Mutations in a minibinder designed against a fungal P-loop hydrolase

The target was a P-loop containing nucleoside triphosphate hydrolase from the leotiomyceta fungi, possibly just one domain of the protein.

Target sequence: MSAPEDVRQAKPSMPLIVFSGYPGVGKYSVAIALRDRIPDSRFFDNHLLIDPVAALLEREDEGYQDFRRALRVPVLEELAKNNCLRQRTIITTHYQQVKRKGRPVDSHEFMRSAVKGDRPFVSIILDCEEEENIRRLVSRPKSAKTKLTDPEVLLDLRNKHVLYSFDADEEVVPKIAGELRLNVEHISAEEAADKIMEFLNGKSIPLSPEKKEEAIRQSSL

The starting binder, a helical design of 64 residues: VDDDDFDYDDDDAAAIAARAARRLLDFYRSDDPKAREIYGRYENGPDFAFLLSILRRAVEDADQ

Here is the predicted structure of the unmutated complex.
Amino acid sequence: MSAPEDVRQAKPSMPLIVFSGYPGVGKYSVAIALRDRIPDSRFFDNHLLIDPVAALLEREDEGYQDFRRALRVPVLEELAKNNCLRQRTIITTHYQQVKRKGRPVDSHEFMRSAVKGDRPFVSIILDCEEEENIRRLVSRPKSAKTKLTDPEVLLDLRNKHVLYSFDADEEVVPKIAGELRLNVEHISAEEAADKIMEFLNGKSIPLSPEKKEEAIRQSSL
Amino acid sequence: VDDDDFDYDDDDAAAIAARAARRLLDFYRSDDPKAREIYGRYENGPDFAFLLSILRRAVEDADQ
Repeated sequence: MSAPEDVRQAKPSMPLIVFSGYPGVGKYSVAIALRDRIPDSRFFDNHLLIDPVAALLEREDEGYQDFRRALRVPVLEELAKNNCLRQRTIITTHYQQVKRKGRPVDSHEFMRSAVKGDRPFVSIILDCEEEENIRRLVSRPKSAKTKLTDPEVLLDLRNKHVLYSFDADEEVVPKIAGELRLNVEHISAEEAADKIMEFLNGKSIPLSPEKKEEAIRQSSL
Repeated sequence: VDDDDFDYDDDDAAAIAARAARRLLDFYRSDDPKAREIYGRYENGPDFAFLLSILRRAVEDADQ
């Protein structure tokens, strides 16, 4: 049985939070720490989509890039249209934050999904100095995931690319709830997650519908 | 040909989503050793269960 009266009262959607930063800066660790602070939130690791494509196709095979792109469609559609998912804070990372030659396609795809789903879109840029980035890269726990481990490749990447900033794009700024650039040089993933929570709370971005419903009931006459 | 500005129709997007989701779910259900390796890599994480729920939903929505 449908609940038509609930349809007329639009519930606010929880945010989509996207982490960016160079490889090895700590995006995964901070994202997990943030997820642990937000009840019922979900973390979406882009490697969950990359690894199976790499298992089915070689990078040189025709259709490799098309299949990677196609796998994002079900995720983006569900984030936008599924009422239950819109009540959950969604946290994701994207490995490539490149602006030098083209559009940040992955970042804009998620922003467009957030707008379609009435989700506040939040961008978090993690940064540190080059030397610390190298130190973190080489000290990462070994993982079965495909990850960059060569410091020379990281240095080349940092020299040839810049991180995209939503705040730097005046057409985009009105479409997002906010962007935080956070230097993580001297803080732990837990400390970074605390600072991000302060940022989210300072923007009054709802993170859990359970706290919102409780506040509404307490304030009603 | 590779112009990323080309927009999908909404109907096309749903069909593409269902087809892609089925292909990935079939991969994880298969006896392919690569599928078992990747599944074992992620199976104990909440992120993997979340992805699988999304893929199943996309297929269910297309099947009505």

The site on the target was mostly helical and hydrophobic, running from Leu48, Pro52 and Ala55 across to Phe67, Leu71 and Val75. It also included acidic Asp51 and Glu78 and a strand carrying Arg42, Phe43 and Phe44. Each variant was made from the best design so far and compared with it. All structures and binding outcomes here were computed, not measured.

With the first mutation, K34T, predicted binding dropped. Lys34, in the binder's second helix, had rested against target Ala55 and hydrogen-bonded to its backbone. Threonine was probably too short to reach, although the variant could not be placed reliably enough to tell.

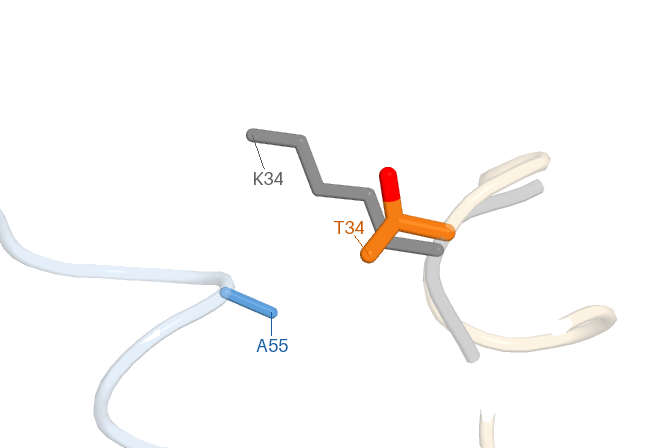
K34T beside target Ala55, with the old side chain in gray, the new one in orange and the target in blue. The close-ups each come from a single predicted structure, whose polar contacts are dashed; the discussion ignores those that don't recur across predictions.

F48I with L55V, both in the third helix, made for a worse predicted binder. Binder Phe48 had only grazed target Leu48, as had binder Leu55 with target Pro74. Such light contacts did not explain the loss.

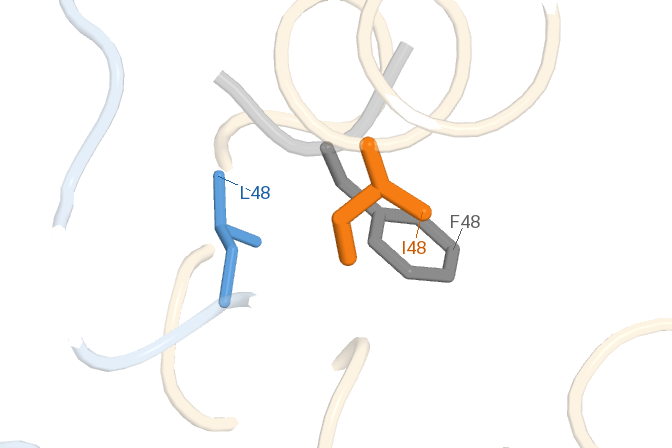
F48I shown with target Leu48.

After K34Y, the expected affinity was lower. Tyrosine, like threonine, replaced the lysine that had reached target Ala55. With both a small and a large replacement faring worse, lysine's flexibility or positive charge may have mattered more than its size.

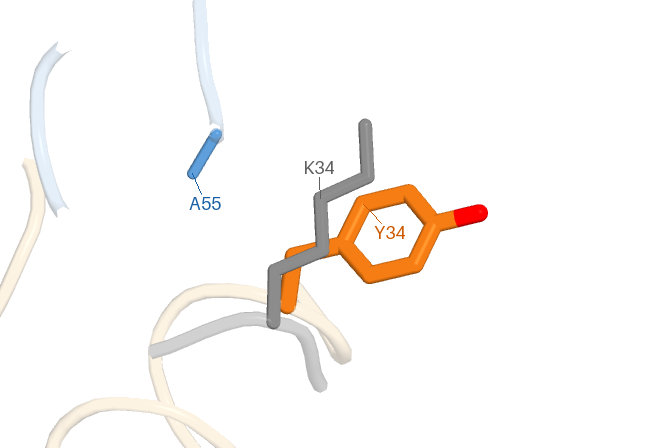
K34Y shown with target Ala55.

Given I16R and I54P, modelled binding fell. Ile16, in the binder's first helix, had merely brushed target Ala70 and Val73, while Ile54 in the third had packed against target Val75 and Glu78. Proline lacks the backbone hydrogen that a helix needs, making it the likelier culprit, but neither mutation was tried alone.

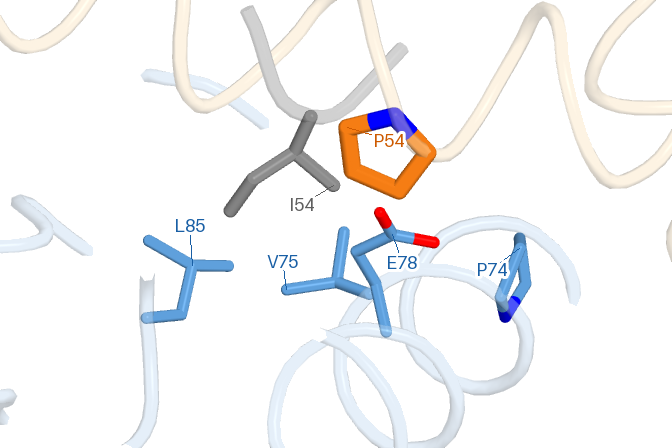
I54P among target Pro74, Val75, Glu78 and Leu85.

R23Q gave a binder predicted to be weaker. Arg23, in the binder's first helix, had lain against target Phe67. Arginine's long chain and flat, charged tip suit an aromatic neighbor, and the shorter, neutral glutamine presumably offered the ring less.

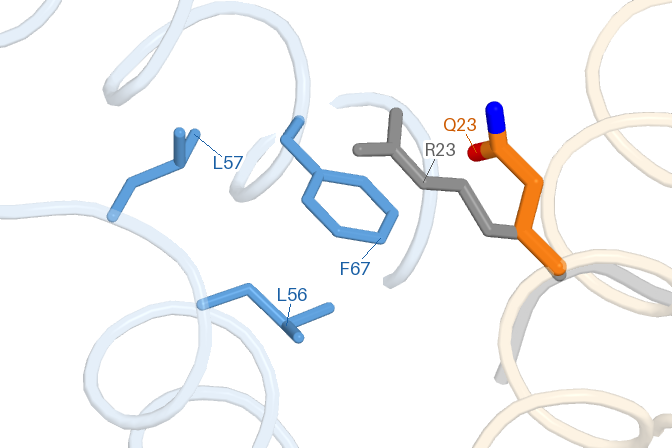
R23Q near target Leu56, Leu57 and Phe67.

After Y28R and L55M, the computed affinity was about the same. Binder Tyr28 had packed against target Pro52, whereas the arginine found no lasting partner. Meanwhile, binder Met55 settled onto target Pro74, which the leucine had hardly touched. The binder also shifted, moving its Lys34 hydrogen bond from the backbone of target Ala55 to that of Ala54. Gain and loss may have cancelled, and neither mutation was kept.

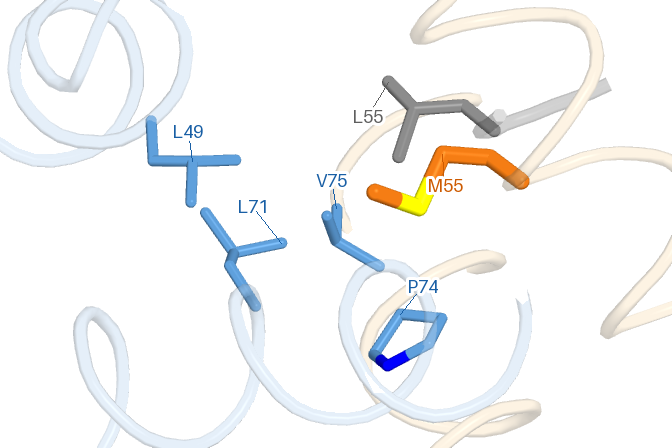
L55M with target Leu49, Leu71, Pro74 and Val75.

With F27L, predicted binding went down. The ring of Phe27, in the binder's first helix, had covered target Pro52, Ala55 and Leu56. Leucine is hydrophobic too, so the result suggested that this patch needed the ring's breadth or shape as well.

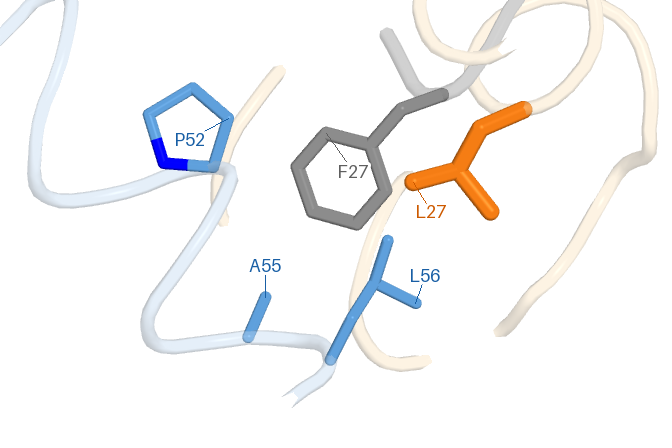
F27L facing target Pro52, Ala55 and Leu56.

R57Q made for a poorer binder in the prediction. Arg57, in the binder's third helix, had sat against target Glu78, which also lay close to the binder's own Asp61. Removing the positive charge may have cost an attraction and left those acids repelling each other.

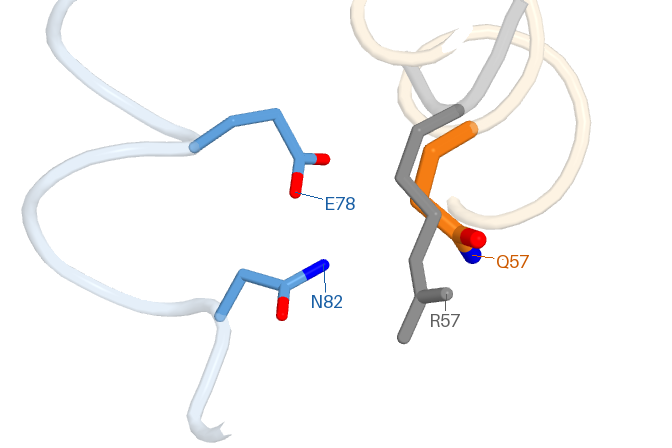
R57Q beside target Glu78 and Asn82.

After R41H and L51K, the modelled affinity was lower. Arg41, in the binder's second helix, had formed a salt bridge with target Asp51 and touched Ala144 and Lys145. Leu51, in its third helix, had nestled among target Phe44, Leu48 and Leu49. A mostly neutral histidine would struggle to keep the salt bridge, and lysine would bring charge into an oily patch, so either could have been responsible.

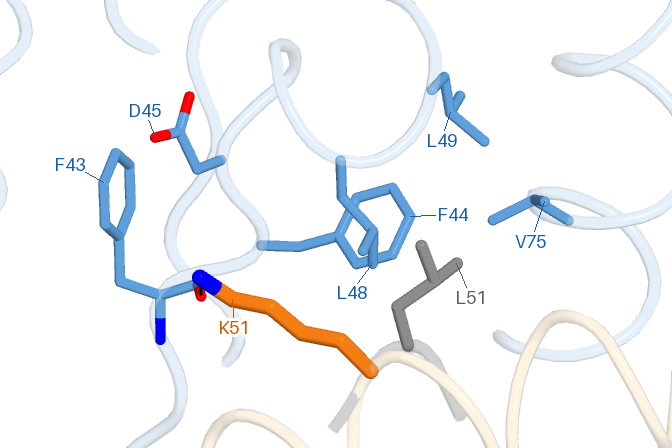
L51K among target residues including Phe44, Leu48 and Leu49.

Given Y28D and F50W, computed binding declined. Binder Tyr28 had met target Pro52, and Phe50, in the binder's third helix, had fitted against target Arg42, Phe44 and Leu85. Aspartate offers proline little packing surface, and tryptophan may have been too bulky. No dependable structure emerged, and the two effects could not be separated.

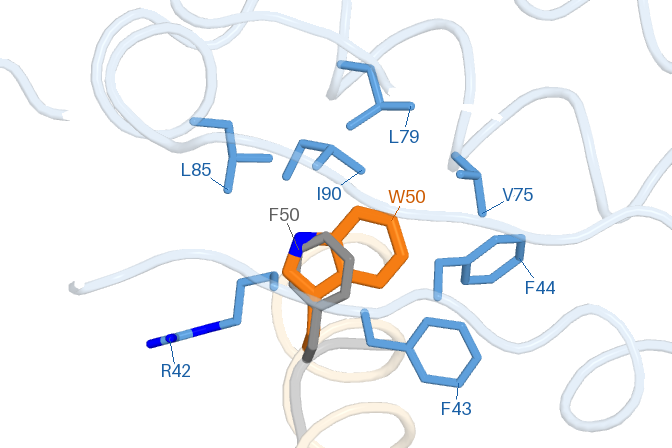
F50W laid onto the earlier design's pose, near target Arg42, Phe44 and Leu85.

F27L together with R41A yielded a worse predicted binder. This removed both the ring over target Pro52, Ala55 and Leu56 and the charge paired with target Asp51. Because F27L had already been unfavorable alone, the cost of the alanine remained unknown.

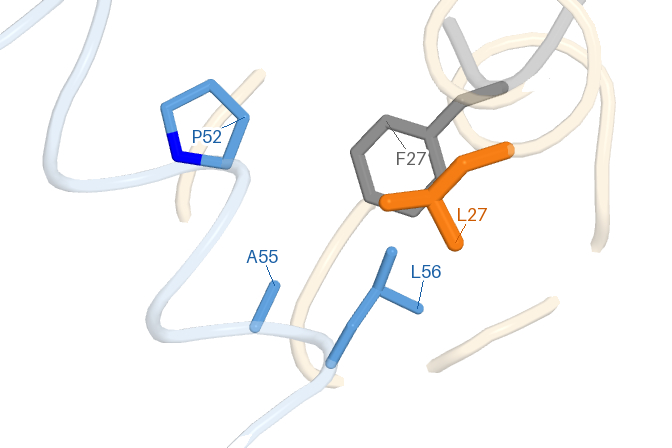
F27L with target Pro52, Ala55 and Leu56.

After R23I and F27I, the expected affinity was reduced. These binder positions, a helical turn apart, had covered target Phe67 and the patch around Pro52. Isoleucine is shorter and branches near the backbone, so it plausibly reached those surfaces less well. The starting sequence was still the best design so far.

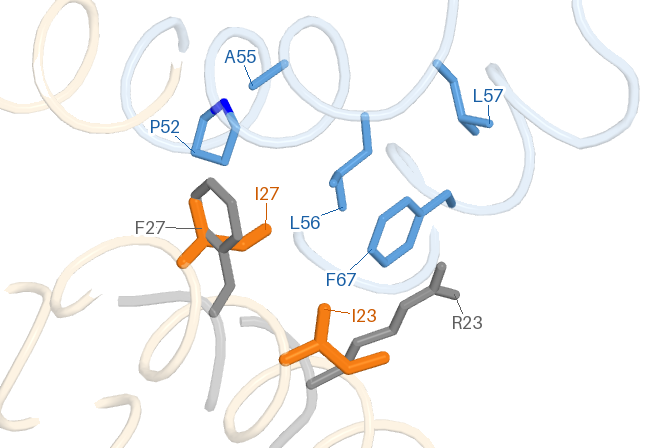
R23I and F27I opposite target Pro52, Ala55, Leu56, Leu57 and Phe67.

With D47N, predicted binding rose. Asp47, in the loop before the binder's third helix, had simply touched target Phe43. Asparagine hydrogen-bonded to that residue's backbone and packed against target Arg42 and Phe44, while binder Ile16 came to rest on target Ala70. Asparagine is about the size of aspartate, but it is uncharged and can donate a hydrogen bond, which probably suited the strand better. This variant became the best design so far.

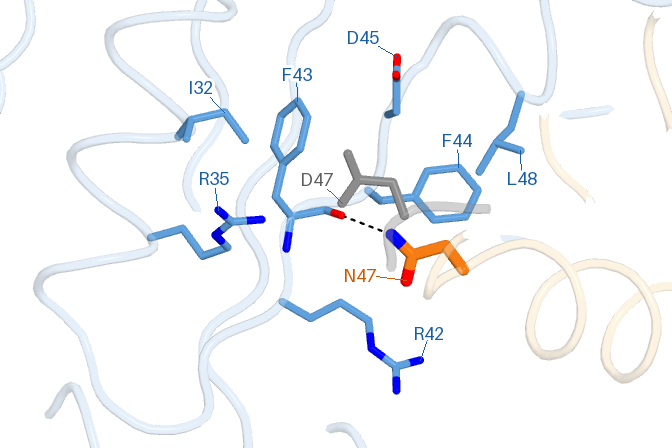
D47N alongside target residues including Arg42, Phe43 and Phe44.

Added to that design, F6W and L24V made for a far better predicted binder. In a binder loop, Phe6 had skimmed target Arg69 and Val105, and tryptophan made no consistent contact. In the first helix, Val24 kept the leucine's contacts with target Pro52 and Leu71 and added Phe67. Binder Leu55 also gained packing against target Leu71, while binder Ile16 lost its contact with Ala70. The smaller valine may have let the helices sit closer, though a contribution from tryptophan could not be excluded. Both mutations were carried forward.

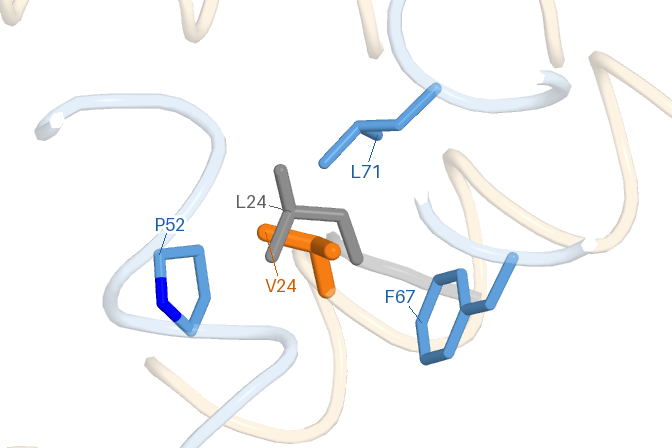
L24V among target Pro52, Phe67 and Leu71.

After F27L was made in this new background, the predicted affinity was far lower. Without the ring that had spanned target Pro52, Ala55 and Leu56, the binder had no well-defined position on the target. The gains elsewhere had apparently not made that ring dispensable.

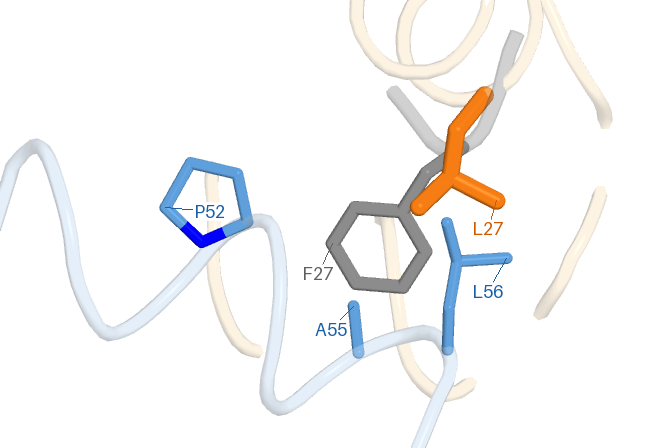
F27L next to target Pro52, Ala55 and Leu56.

The best design overall therefore carried F6W, L24V and D47N. It was predicted to bind far better than the start, with a confidently modelled interface.

Final sequence: VDDDDWDYDDDDAAAIAARAARRVLDFYRSDDPKAREIYGRYENGPNFAFLLSILRRAVEDADQ

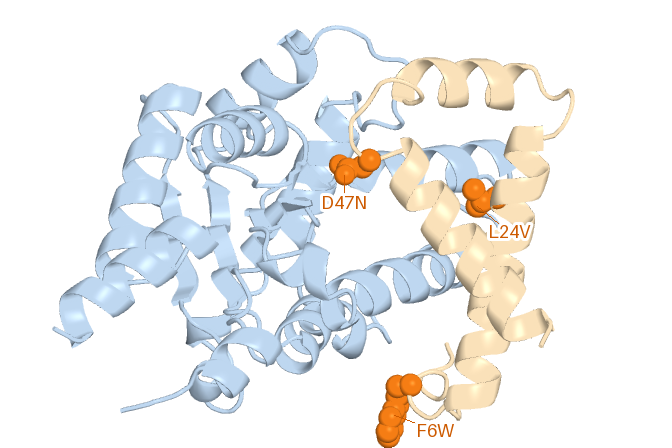
The final complex, with the target in pale blue, the binder in pale orange and the side chains that differ from the start as orange spheres.

So what did this target want from a binder? Along the first helix, the predictions favored Phe27 over target Pro52, Ala55 and Leu56, Arg23 against target Phe67, and a compact valine at position 24, tested only alongside binder Trp6. In the second helix, they favored Lys34 beside target Ala55, even though its hydrogen bond was absent from the final model. At the target's strand, they preferred a neutral amide, binder Asn47, that could bond to the backbone.

The best design also kept hydrophobic Phe50, Leu51 and Ile54 along its third helix, although these were only ever changed together with other positions. It gave the target's acids partners too: binder Arg41 and Tyr42 met Asp51, and binder Arg57 formed a salt bridge with Glu78. The predictions argued most clearly against shrinking the ring at binder position 27, and also against the neutral replacements tried at 23, 34 and 57. More tentatively, they argued against putting a charge or a proline into the third helix's hydrophobic face.